# Side-chain substitutions in a minibinder for a DUF2087 domain

A tryptophan sits on one helix of the target site, near small hydrophobic side chains and a scattering of charges. The target is a DUF2087 domain-containing protein from Actinomycetota, possibly a single domain of it, and the binder is a helical miniprotein of 91 residues. All structures and outcomes here come from computation, with nothing measured.

Target: MDGLRGFVSDGRLLRLPARQSKRRVVLAHLALSFEPGRRFPEKEVDVVLRAWCAGGETDHVAVRRHLVDEGLLSRADGVYWRSGGWVDVLG

Starting binder: QELKAEIRAIFNRLHNLLTEENVKKFSDEDLKIFISWAFSELSSAIKKASGVPSEKVKEILKKIAEKLSGKVESPKELVREFYEELKELIQ

The predicted pose of the binder on its target:
Amino acid sequence: MDGLRGFVSDGRLLRLPARQSKRRVVLAHLALSFEPGRRFPEKEVDVVLRAWCAGGETDHVAVRRHLVDEGLLSRADGVYWRSGGWVDVLG
Amino acid sequence: QELKAEIRAIFNRLHNLLTEENVKKFSDEDLKIFISWAFSELSSAIKKASGVPSEKVKEILKKIAEKLSGKVESPKELVREFYEELKELIQ
Repeated sequence: MDGLRGFVSDGRLLRLPARQSKRRVVLAHLALSFEPGRRFPEKEVDVVLRAWCAGGETDHVAVRRHLVDEGLLSRADGVYWRSGGWVDVLG
Repeated sequence: QELKAEIRAIFNRLHNLLTEENVKKFSDEDLKIFISWAFSELSSAIKKASGVPSEKVKEILKKIAEKLSGKVESPKELVREFYEELKELIQ
């Protein structure tokens, strides 16, 4: 929760943290926008992330790339989903 | 109360989308995608909430679902309508 201060405000991503550990916390928060067990076409992922990034310092394509690189979203053939695990089942 | 918190989060994202700056960045197709995503998020939040949703919540969901199933002549107006319906729920 406090790891979002200064980076996320009222459903907007203001900027991504420069430190990897803080950046992952922010990215994990954004990943909550994607319901576990649902599949999302890339266009839907981009629309959601553009709404998050609008008016802020960060390009939504960079956020999408980070979400995949950090293992928070998985993708195949233009389709994305929350990376699975028992944590997602709990959440 | 928990459901109101989830509705407020969705409402804030819709509010961010409706700013003049952000609306200009989205095509009609993008707005339809966003509304469908927001509707799915709300439906999921209701399923996770304890108990049965109020009749008012059910009516709002039915209304939005019906409009999404038909031809959407003005996606911007539909986003605004969804925003106003959610605003009533969090008052």

The binder's third helix lies along target K43, E44, V47, V48 and A51 and extends to S33, E35 and R38. Its first helix meets the target tryptophan, W52, and the loop around D10. Each step makes substitutions in the binder and is compared with the working design, the best so far.

## 1. D30F/F34M

D30F/F34M is strongly disfavored by the calculation. Binder D30 forms salt bridges with target K43 and R50, while binder F34 rests on target V47 and A51. The substitutions remove the charge and trade a rigid ring for a flexible chain. No reliable pose emerges, and either change could be responsible.

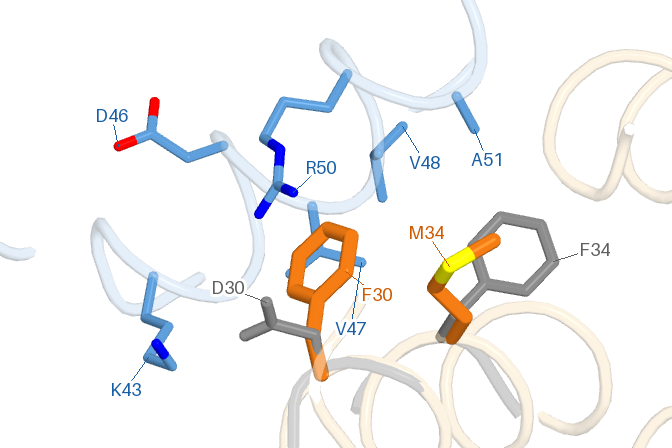
D30F/F34M laid onto the earlier pose near target K43, V47, R50 and A51, with old side chains gray, new ones orange and target residues blue. Only one of the repeated predictions is pictured each time, with dashes for its possible hydrogen bonds; the text goes by what most predictions agree on, which may be fewer bonds.

## 2. N16K/I33V

N16K/I33V is computed to be highly unfavorable. Binder N16 lies against target R12, where lysine might meet repulsion. Binder I33 covers target K43, E44 and V47, and valine offers one carbon less. The pose becomes uncertain, so neither explanation can be checked.

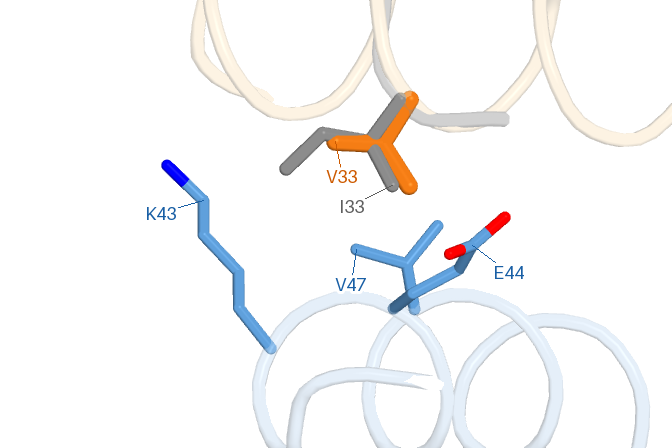
I33V beside target K43, E44 and V47.

## 3. E21K/F26L

The calculation disfavors E21K/F26L. Binder E21 has no steady target contact, whereas F26 leans on target R50. Leucine lacks the aromatic face that suits an arginine neighbor, though the charge reversal may also matter. The variant cannot be placed reliably.

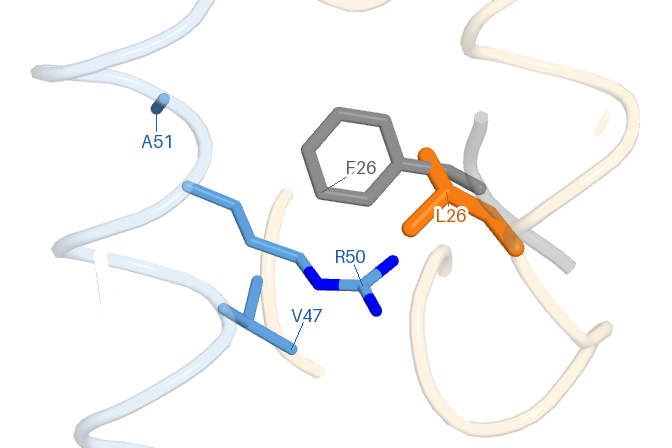
F26L near target V47, R50 and A51.

## 4. W37R

W37R is computed to be very unfavorable. Binder W37 hydrogen-bonds to the backbone of target S33 and nestles against S33, E44 and V48. Arginine can also donate hydrogen bonds, yet the complex loses its defined pose, suggesting that the broad ring matters.

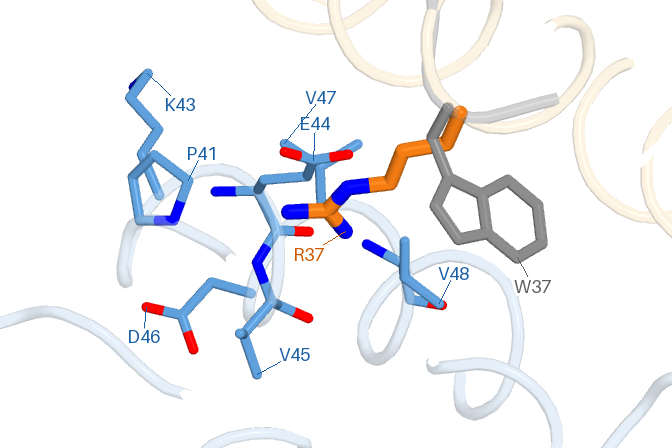
W37R laid onto the earlier pose near target E44, V47 and V48.

## 5. I33H/F34L

I33H/F34L is heavily disfavored by the calculation, and no dependable pose remains. Both original binder residues touch target V47. Histidine brings polarity to this hydrophobic contact while leucine reduces its bulk, and their effects cannot be separated.

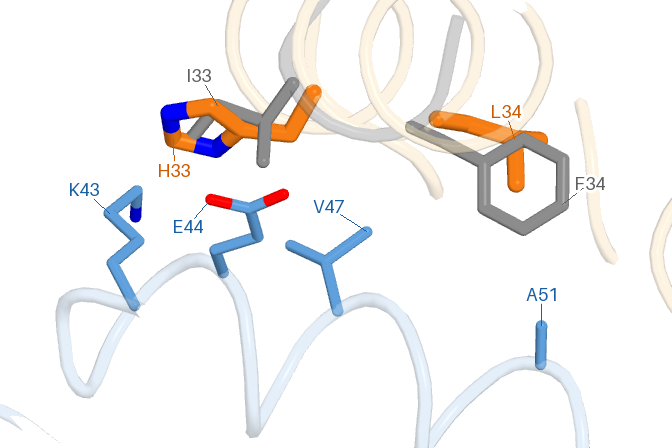
I33H/F34L laid onto the earlier pose beside target K43, E44, V47 and A51.

## 6. N22H/F26Y

For N22H/F26Y, the computed effect is strongly unfavorable. Binder N22 only grazes target A54, and F26 sits against target R50. A larger histidine or tyrosine's added hydroxyl could crowd this edge, but the predicted arrangement is too uncertain to tell.

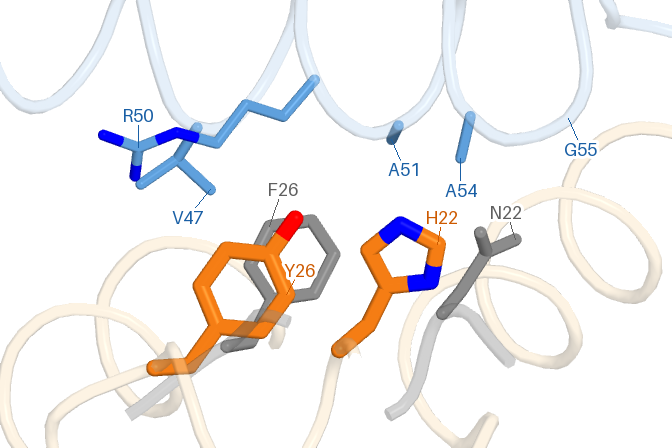
N22H/F26Y near target R50, A51 and A54.

## 7. W37L

The calculation strongly disfavors W37L, again without settling on a pose. Leucine is hydrophobic but smaller, and cannot hydrogen-bond to the backbone of target S33. Together with W37R, this suggests that binder position 37 needs tryptophan's combination of a flat surface and a donor.

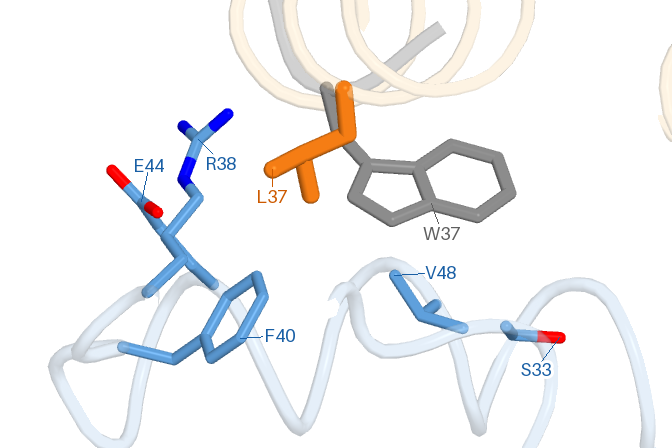
W37L among target S33, R38, F40, E44 and V48.

## 8. N22A

N22A is favored by the calculation and enters the working design. Alanine gives up the faint contact with target A54, while binder N16 gains a hydrogen bond to the backbone of target D10. The benefit may be indirect, perhaps because alanine suits the binder's second helix better than asparagine does.

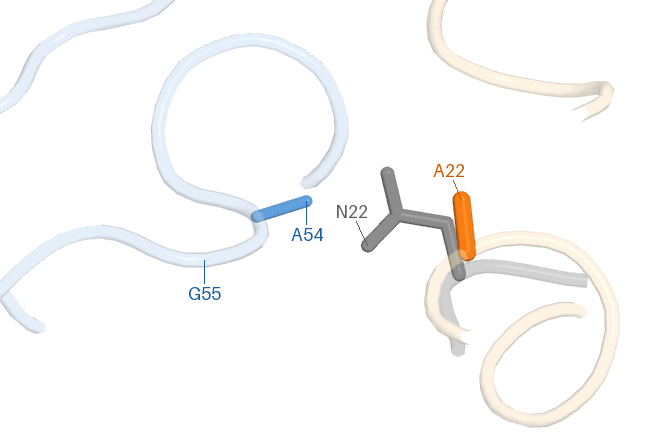
N22A near target A54 and G55.

## 9. F26M/S44E

F26M/S44E is computed to be very unfavorable and yields no trustworthy pose. In the working design, binder F26 touches target R50 and A51, and binder S44 hydrogen-bonds to target E35. Methionine removes the ring, and glutamate would set one acid against another. Either could explain the loss.

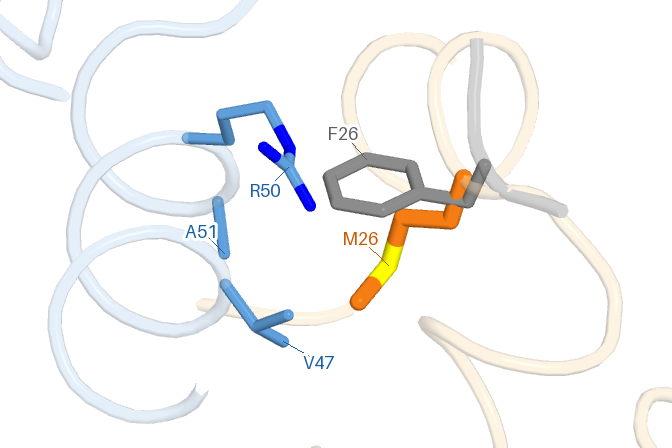
F26M near target V47, R50 and A51.

## 10. D30N/S40G

The calculation weighs heavily against D30N/S40G, leaving the pose unresolved. Asparagine keeps the size of binder D30 but lacks the charge for its salt bridge with target R50. Binder S40 now only brushes target R38, though glycine could loosen the helix there.

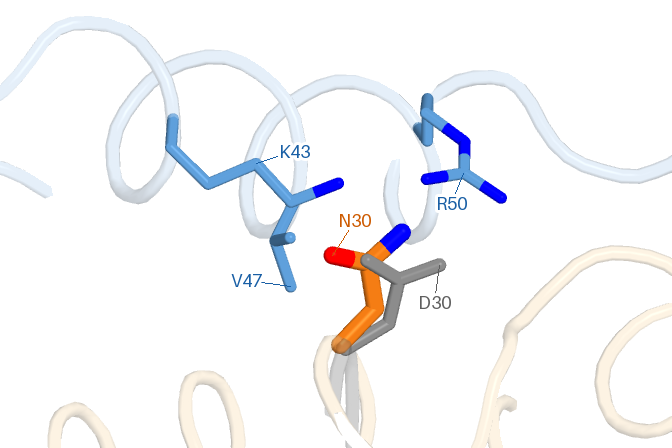
D30N laid onto the earlier pose beside target K43, V47 and R50.

## 11. R13M/S40Q

R13M/S40Q is computed to be favorable, and both substitutions carry forward. Binder R13 touches target W52 and hydrogen-bonds to the backbones of G11 and V48. Methionine exchanges those bonds for close packing against G11, A51 and W52, plausibly a better match for this nonpolar surface. Binder Q40, like the serine, only skims target R38.

Elsewhere, binder N12 gains contact with target D10 and binder L17 with target A51, while binder N16 loses its packing against target R12. The contacts point toward methionine, but its contribution is not isolated.

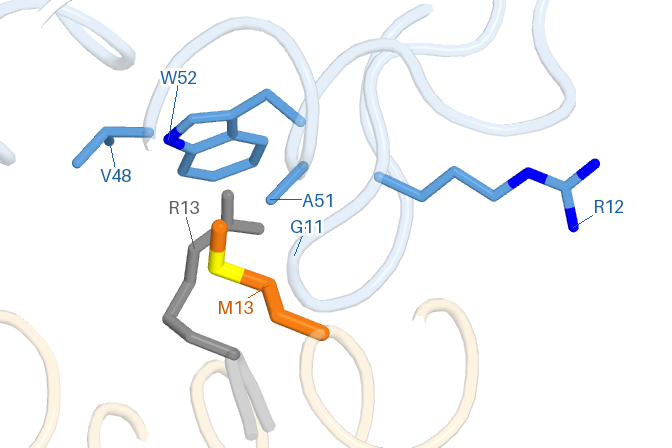
R13M among target G11, R12, V48, A51 and W52.

## 12. N12H/N16W

The calculation favors N12H/N16W, and the pair joins the working design. Binder H12 keeps the asparagine's contact with target D10. Binder N16 has only a light touch on target G11 and R12, whereas tryptophan reaches A54, which may add useful hydrophobic contact. Binder E41 also meets target S33, and binder L17 leaves target A51. The gain belongs to the pair.

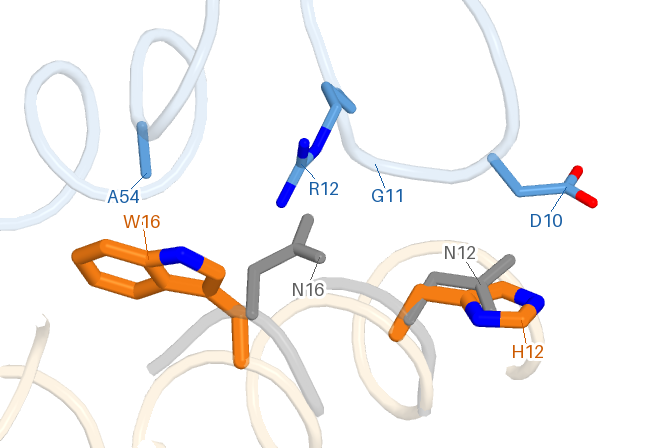
N12H/N16W near target D10, G11, R12 and A54.

## 13. E21R/S44A

E21R/S44A is strongly disfavored by the calculation. Neither side chain at binder position 21 contacts the target steadily. Alanine at binder position 44 loses the hydrogen bond to target E35, the pose shifts, and binder R8 loses a contact with target D10. The missing hydroxyl is a plausible cause, although the charge reversal could contribute.

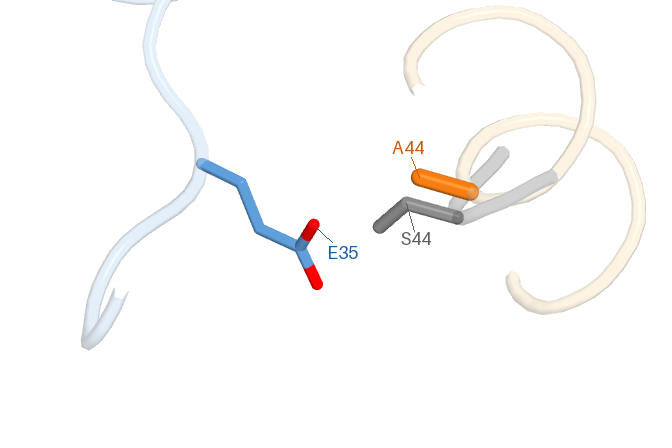
S44A beside target E35.

## 14. I10R

I10R is computed to be unfavorable. Neither residue makes steady contact with the target, so the contacts do not explain this result. A charge replacing a hydrophobic side chain might disturb the binder's own packing.

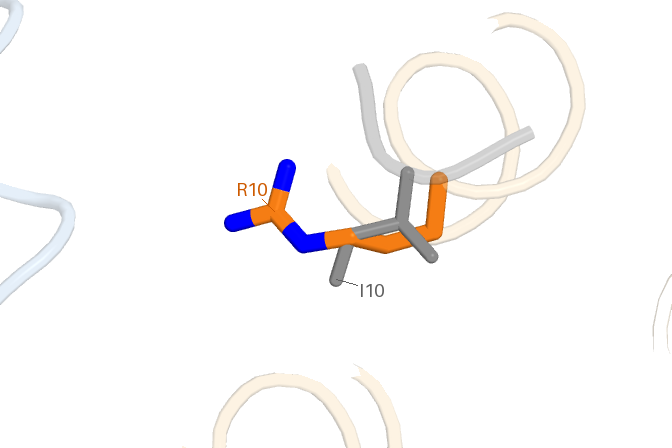
I10R, with no target residue close enough to be drawn.

## 15. W16N/F34L

W16N/F34L is disfavored by the calculation. The restored binder N16 hydrogen-bonds to target R12 in place of tryptophan's contact with A54. Binder L34 keeps target V47 and A51 and adds V48, but binder R8 loses target D10 and binder M13 loses target G11. Leucine can evidently fit here, and the cost may come from either substitution.

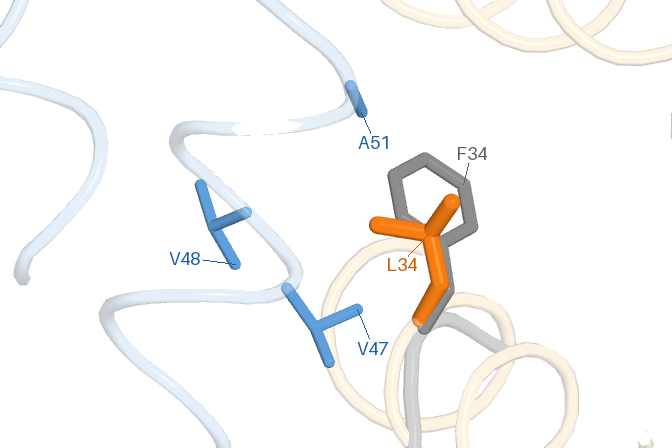
F34L against target V47, V48 and A51.

## 16. F34W

The calculation finds F34W highly unfavorable, with no reliable pose. Binder F34 fits against target V47 and A51, and the larger double ring probably exceeds the space available.

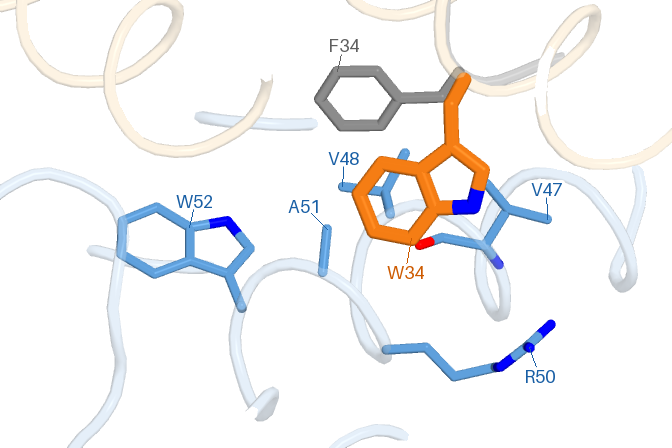
F34W laid onto the earlier pose near target V47, V48, R50, A51 and W52.

## The resulting design

The best design is the one from step 12, carrying N12H/R13M/N16W/N22A/S40Q. The calculation strongly favors it over the start and predicts its interface with confidence.

Final binder: QELKAEIRAIFHMLHWLLTEEAVKKFSDEDLKIFISWAFQELSSAIKKASGVPSEKVKEILKKIAEKLSGKVESPKELVREFYEELKELIQ

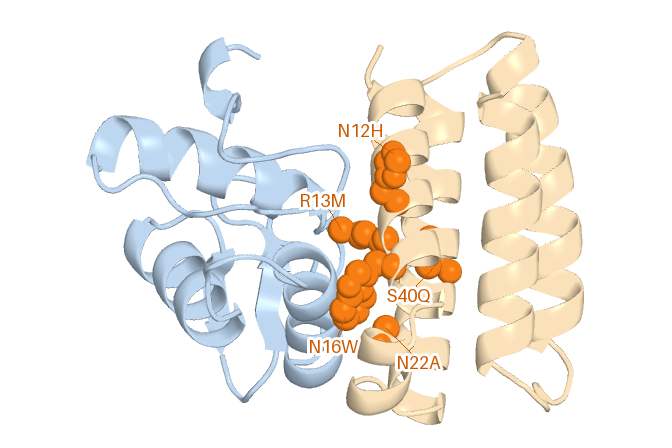
The whole final complex, with the target pale blue, the binder pale orange and side chains that differ from the start as orange spheres.

## What this target wants

The predictions favor keeping the core of the binder's third helix: W37 bonded to the backbone of target S33 and touching V48, F34 on target V47 and A51, and I33 across target K43, E44 and V47. The evidence is most direct at binder positions 37 and 34, where single substitutions are strongly disfavored.

Around that core, they favor binder F26 and an acidic D30 at target R50, and a small hydrogen-bond donor, binder S44, at target E35. On the first helix, the favored designs place binder M13 against target A51 and W52, binder W16 on target A54, and binder H12 beside target D10. These preferences, like that for binder Q40 near target R38, come from paired substitutions and are less certain. Alanine at binder position 22 is favored on its own, despite making no steady contact.

The predictions argue against replacing binder W37 with arginine or leucine, enlarging F34 to tryptophan, or putting arginine at position 10. More tentatively, they discourage neutralizing binder D30, altering F26 or I33, removing the hydroxyl of S44, or reversing the charge of E21.